Exploring side-chain changes in a small protein designed against LiaR

A phenylalanine on a helix of the target, the transcriptional regulatory protein LiaR from Mycobacteriales, offered its aromatic ring to a 68-residue designed binder. All structures and changes in binding described here came from computation, not measurement.

Target sequence: MASDRPPVVRVGMVDDHPSPIWGIERILDGLPDLELVCSASTVGGLLEQGIRMDIVILDLRLDDGTTPGENVTRLTEAGIGTVVYTSGEHPSLLRSAARAGTLGVVLKSASEQEVVAAIRAAGAGREVLTTEWAAAIDADPELAAVDLSPQLQRVLTLYASGETSAGVGAALGVSAETVNEYLKRIRQKYAAAGRPTRTKLDLFKRAVEDGWLPVPGRHQGSPDRSPGRDGPGRGDD

Starting binder sequence: SWRSILLGFLEAIDQFPDDFERVKDKHEIFLQIVDNSNFSDEEKKVVKKMLKQMFKLFREEYDKKYNQ

Predicted complex (target, then binder):
Amino acid sequence: MASDRPPVVRVGMVDDHPSPIWGIERILDGLPDLELVCSASTVGGLLEQGIRMDIVILDLRLDDGTTPGENVTRLTEAGIGTVVYTSGEHPSLLRSAARAGTLGVVLKSASEQEVVAAIRAAGAGREVLTTEWAAAIDADPELAAVDLSPQLQRVLTLYASGETSAGVGAALGVSAETVNEYLKRIRQKYAAAGRPTRTKLDLFKRAVEDGWLPVPGRHQGSPDRSPGRDGPGRGDD
Amino acid sequence: SWRSILLGFLEAIDQFPDDFERVKDKHEIFLQIVDNSNFSDEEKKVVKKMLKQMFKLFREEYDKKYNQ
């Protein structure tokens, strides 16, 4: 039976930075078929508002200790489709979201037309096929995803880069014993995924494979330079 | 890309884990690739530091295996 009302896709957004939210508000302004109905810095905070939503634009990396897999799962269980909205820096997190059933990925650098098309496709229940989506799936078909919290990612990168547990602890404001417990959790997660971490070299390899080691090049929207780099924005030392 | 350089050297280590001289030769080749790249000077420093750390870790594992 046809509905008496034209469907409007009710869009929520989760990002702990305000400027992506302002950008989406502007892009959707004046479009009769799409409405940004709420936003929050966490998925929990979004859902607590009790507002009906059809899809959520989800940032991959949130500083609330959640993973993309957890967040996609929570939204899916609430009957809400997801589109990941990302700077593109973390392939492992992207794979985790894909495995949890996100409808697709759009870069934060994408054109307004690409963003609108993605939201419309997701609102219709279709997968959002983008180059970034295909590259993330294609780049790692055999590697099982490992979801590390931001804290565990920081521990892994510092330790694999040559810090001792005491050195990592000093950098993060925790004891060496706490760092060793974090390393144990990291090793357990990788072991469960069939990706062993017996040595520091193994850990270094996992961090490179999953994109968590500091990346030379682009920080915060620096212009792309041919040949194709803006450096990680980190000098050595 | 710089990530491809790091993964390429890790692949060389995986292919020749018992051939120290070959891994050392590959390490030098990958350092030259970075030097001849169009990365910024800051990027080159970071990528070379990572390559050197990878070789250091390889040497430590090799020494444990063959020089105990």

That phenylalanine, F204, shared its helix with L201, K205 and V208, and a nearby target loop carried P214, V215 and P216. The binder's first helix placed L6, L7 and L10 against V208 and formed a salt bridge from D14 to K205. Its third helix laid E43, V46 and V47 against P216, and M50, Q53, M54 and L57 around F204. Each step changed the working design, meaning the best binder found up to that point, and was compared with it.

The first step was W2->Y/N38->A/L57->F, and this variant ranked about level with the starting design for predicted binding. In the first helix, W2 had touched the target's V215 and P216, whereas tyrosine reached only P216. Loop position 38 had no lasting target contact in either form. F57 met K200, L201 and F204, as leucine had, though the binder shifted. Gains and losses could have cancelled, so no single change was shown to be neutral. None was kept.

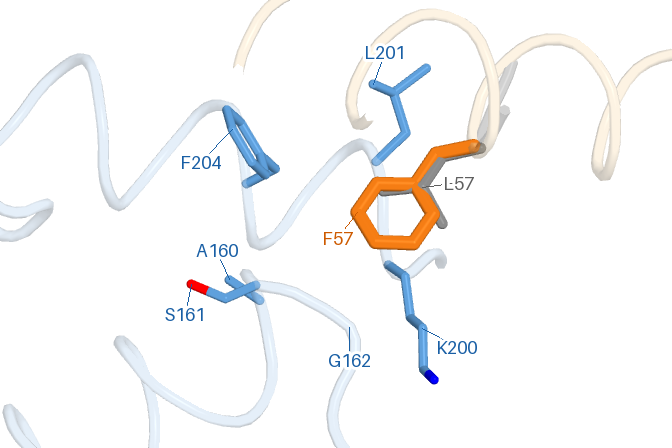
Binder change L57->F near the target's K200, L201 and F204, with the old side chain gray, the new one orange and target residues blue. In every panel, a dashed line is a polar contact in that particular model; the text goes by what most predictions agree on, which may be fewer bonds.

The next step, M54->I in the third helix, was predicted to outperform the working design. Both side chains rested against the target's F204, and the binder settled into a different position. Isoleucine is branched and less flexible than methionine and may have fitted the ring more snugly, although the contacts alone did not explain the gain. I54 was carried forward.

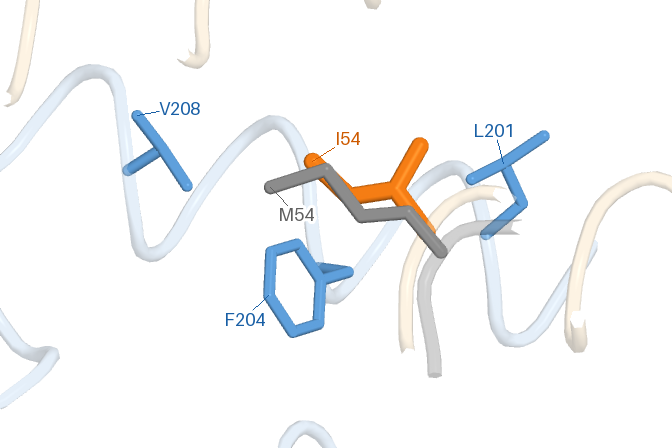
Binder change M54->I beside the target's L201, F204 and V208.

With L7->N/I54->V/E61->Q, the binder was expected to hold the target far less firmly. L7 had lain against the target's V208 and E209, which the shorter, polar asparagine only grazed. V54 still met F204, and Q61 added a hydrogen bond to its contact with T199. The binder moved, and its R3 lost packing against V208. Reduced nonpolar contact was a plausible cause, but the changes were not separated, and all were dropped.

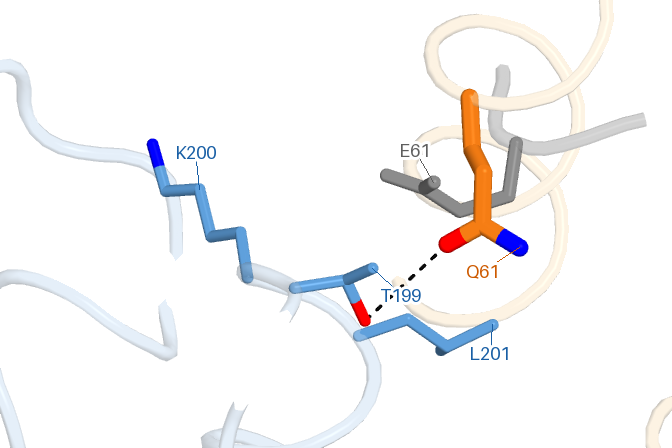
Binder change E61->Q beside the target's T199, K200 and L201.

I54->F was predicted to weaken binding greatly. Isoleucine had touched only the target's F204, while phenylalanine also reached L201 and V208. However, the binder shifted and its Q53 lost contact with S161. The ring was probably too bulky for this space, showing that touching more of a target need not mean fitting it better. I54 stayed.

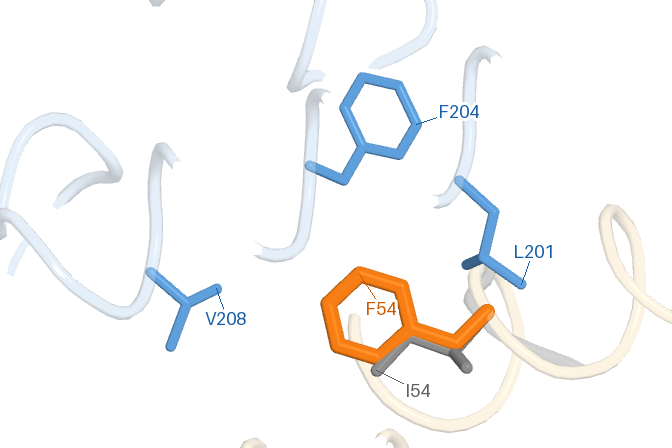
Binder change I54->F, overlaid near the target's L201, F204 and V208.

The I13->R variant performed far worse than the working design in the predictions. In the first helix, I13 had only brushed the target's L201. Arginine leaned against it and formed a salt bridge with D202, while the binder moved and its E61 also reached L201. These apparently favorable contacts did not account for the loss, though burying part of a charged side chain may have been costly. The change was discarded.

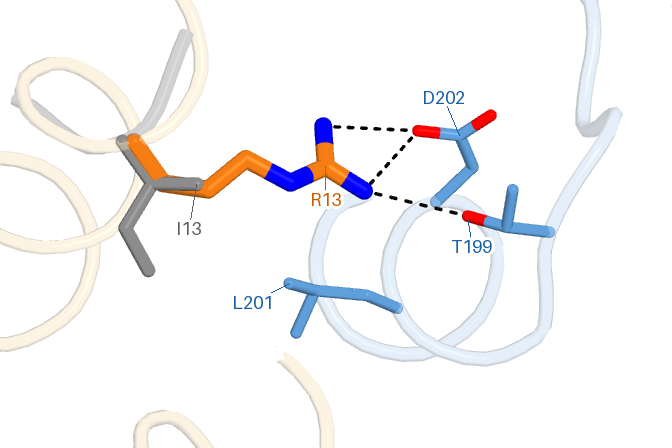
Binder change I13->R, overlaid near the target's T199, L201 and D202.

For M50->R, the computed result was tighter binding. In the working design, M50 had only light contact with the target's F204, L213 and P214. Arginine lay against F204 and L213 and hydrogen-bonded to the backbone of P214. Its long carbon stem and hydrogen-donating tip seemed to suit a nonpolar patch bordered by an accessible backbone oxygen. R50 joined I54 in the working design.

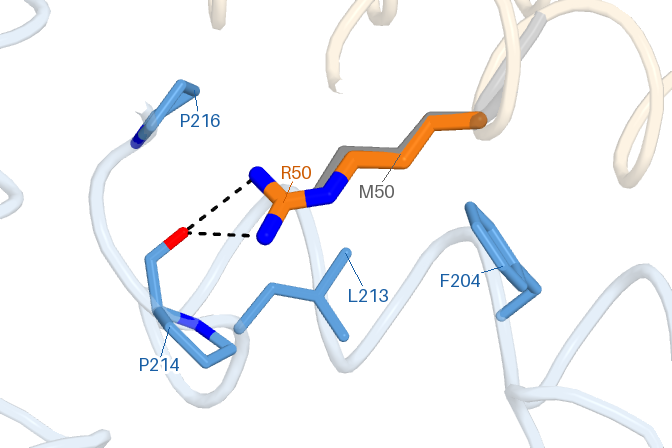
Binder change M50->R, overlaid near the target's F204, L213 and P214.

Set against this working design, E43->K ranked far lower for predicted binding. E43 had rested on the target's P216, whereas lysine left it and made only a glancing contact with D237. The binder shifted, bringing its L10 against L201. Losing the proline contact may have mattered, as may the charge reversal, but this step could not distinguish them. E43 was retained.

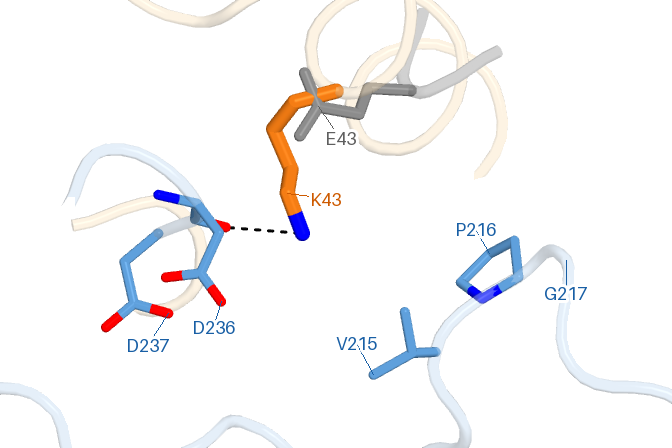
Binder change E43->K near the target's P216 and D237.

L10->F was predicted to underperform the working design. Leucine had covered the target's K205 and V208. In a shifted complex, phenylalanine kept K205 and reached L201 and F204 but lost V208. The larger ring appeared to exchange one nonpolar patch for another at a net cost, and the change was not taken up at this step.

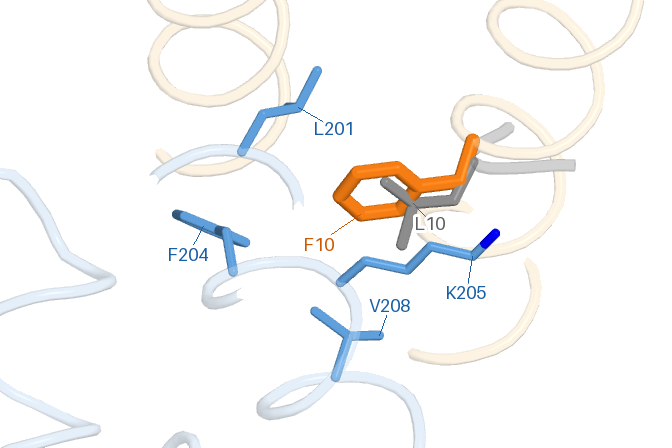
Binder change L10->F among the target's L201, F204, K205 and V208.

With L57->I, the modelled hold on the target was much weaker. Isoleucine met the target's K200, L201 and F204, just as leucine had, but the binder moved. Its L10 and I13 gained contact with L201 and its E61 hydrogen-bonded to the K200 backbone, while R50 lost its bond to P214. Branching closer to the helix backbone may have fitted poorly here, even with side-chain size unchanged. L57 remained.

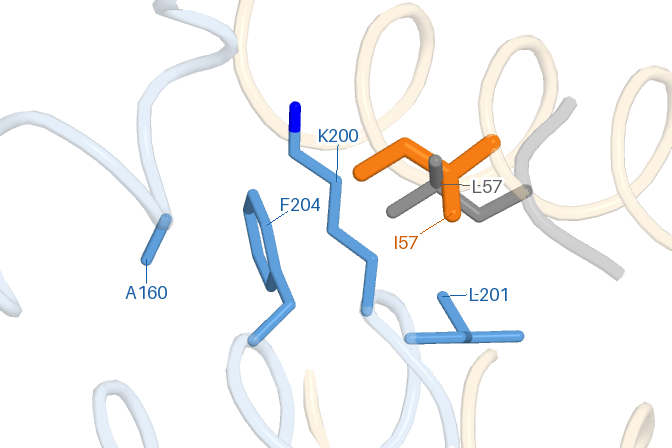
Binder change L57->I beside the target's K200, L201 and F204.

L57->D was also predicted to reduce binding sharply. No reliable arrangement of the complex emerged, so the new contacts could not be described. Leucine had occupied a largely nonpolar surface formed by the target's L201, F204 and K200, where a short, charged aspartate would probably be costly to bury. It was rejected.

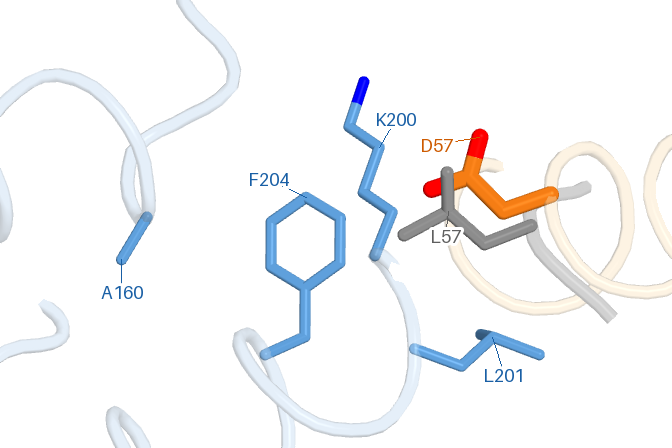
Binder change L57->D near the target's K200, L201 and F204.

In the predictions, the L6->F variant fared far worse than the working design. Either side chain touched the target's V208, so the ring found no new partner. On the other binder helix, R50 lost its hydrogen bond to P214. The added bulk may have disturbed the fit at a distance, though the contacts did not show how. L6 was kept.

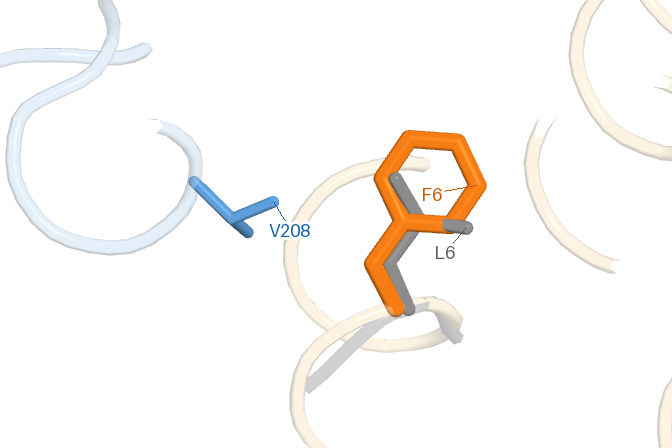
Binder change L6->F, overlaid beside the target's V208.

The calculation for R50->A gave weaker binding. Alanine scarcely reached the target's F204, the L213 contact and P214 hydrogen bond disappeared, and the binder shifted. Together with the methionine comparison, this suggested that the position benefited from both reach and a polar tip. R50 was preserved.

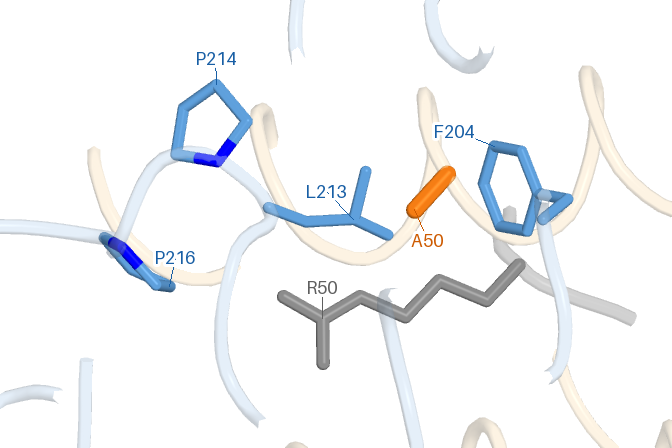
Binder change R50->A near the target's F204, L213 and P214.

I54->F, now tried with R50 present, ranked far below the working design for predicted binding. The ring again extended beyond the target's F204 to L201 and V208 and displaced the binder. L10 and I13 gained contact with L201, but D14 came close to the similarly negative D202, and R50 lost its bond to P214. The repeated result supported a size limit at position 54, and isoleucine stayed.

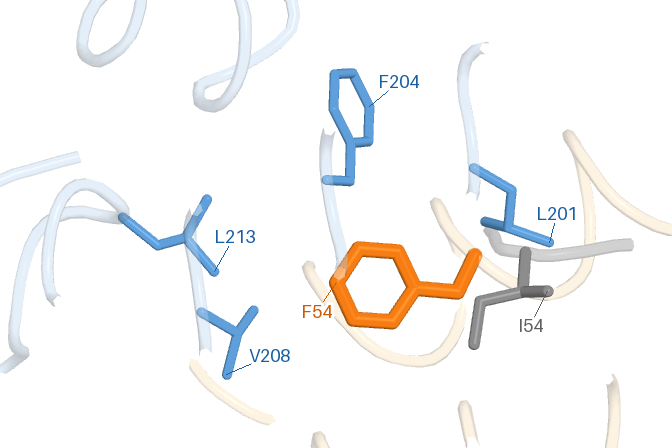
Binder change I54->F among the target's L201, F204, V208 and L213.

R3->L was predicted to fall far short of the working design. In that model, R3 hydrogen-bonded to the backbone of the target's V208 and E209 and lay against D138, forming a salt bridge. Leucine can make none of these polar bonds and merely skimmed V208. The binder moved, and R50 lost its P214 bond. Arginine probably anchored this end of the first helix, and it was retained.

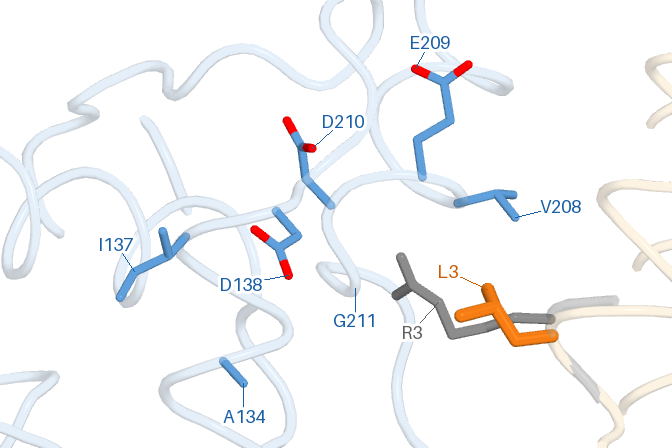
Binder change R3->L near the target's D138, V208 and E209.

With L10->F/K45->E/Q53->H, the binder was predicted to hold the target more firmly. F10 reached the target's L201 and F204 while keeping both K205 and V208. Q53 had touched F204, and histidine added contact with S161 and a hydrogen bond to the A160 backbone. Position 45 had no persistent target contact before or after. Because L10->F alone had lowered predicted binding, its companions evidently mattered, perhaps by letting the ring keep V208. Neither was tried alone, so the credit belonged to the set, which was carried forward.

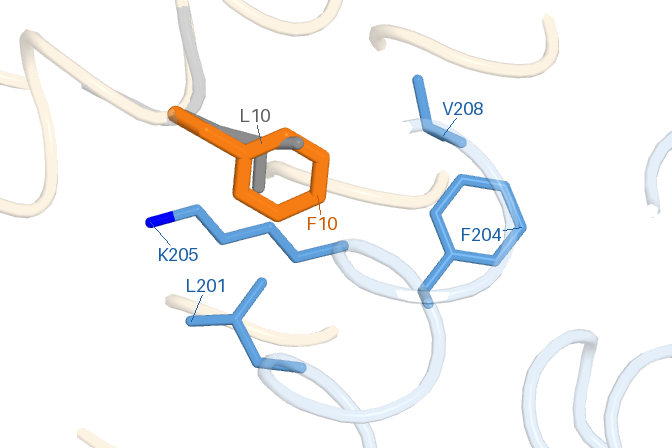
Binder change L10->F, overlaid among the target's L201, F204, K205 and V208.

The best design overall therefore carried L10->F/K45->E/M50->R/Q53->H/M54->I. Its predicted binding was far better than that of the start, and its interface was modelled with confidence.

Final binder sequence: SWRSILLGFFEAIDQFPDDFERVKDKHEIFLQIVDNSNFSDEEKEVVKKRLKHIFKLFREEYDKKYNQ

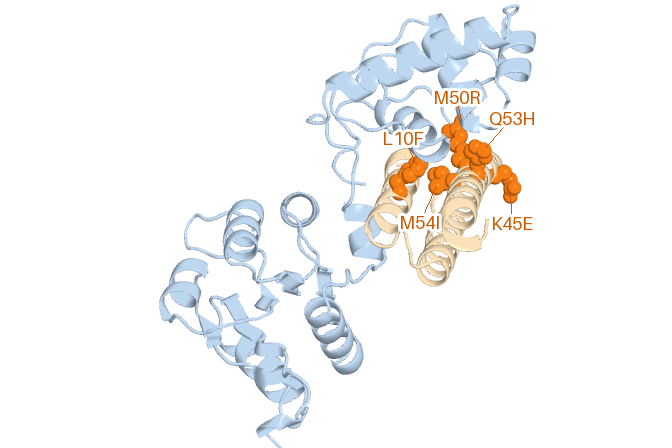
The whole final complex, with the target pale blue, the binder pale orange and side chains that differ from the start as orange spheres.

For this target, the predictions favored closely fitted nonpolar side chains around L201, F204 and V208: leucine at binder positions 6 and 57 and isoleucine at 54, with L7 retained beside V208. Phenylalanine at 10 was favored only alongside E45 and H53. Around that core, they favored side chains that could hydrogen-bond to the target's backbone, with R3 reaching V208 and E209, R50 reaching P214 and, as part of its set, H53 reaching A160. The binder's D14 salt bridge to K205 and the contacts of W2, E43, V46 and V47 with P216 persisted, although only E43 among these was tested alone. The predictions argued against phenylalanine at 6 or 54, isoleucine or aspartate at 57, arginine at 13, lysine at 43, and giving up the arginine at 3 or 50.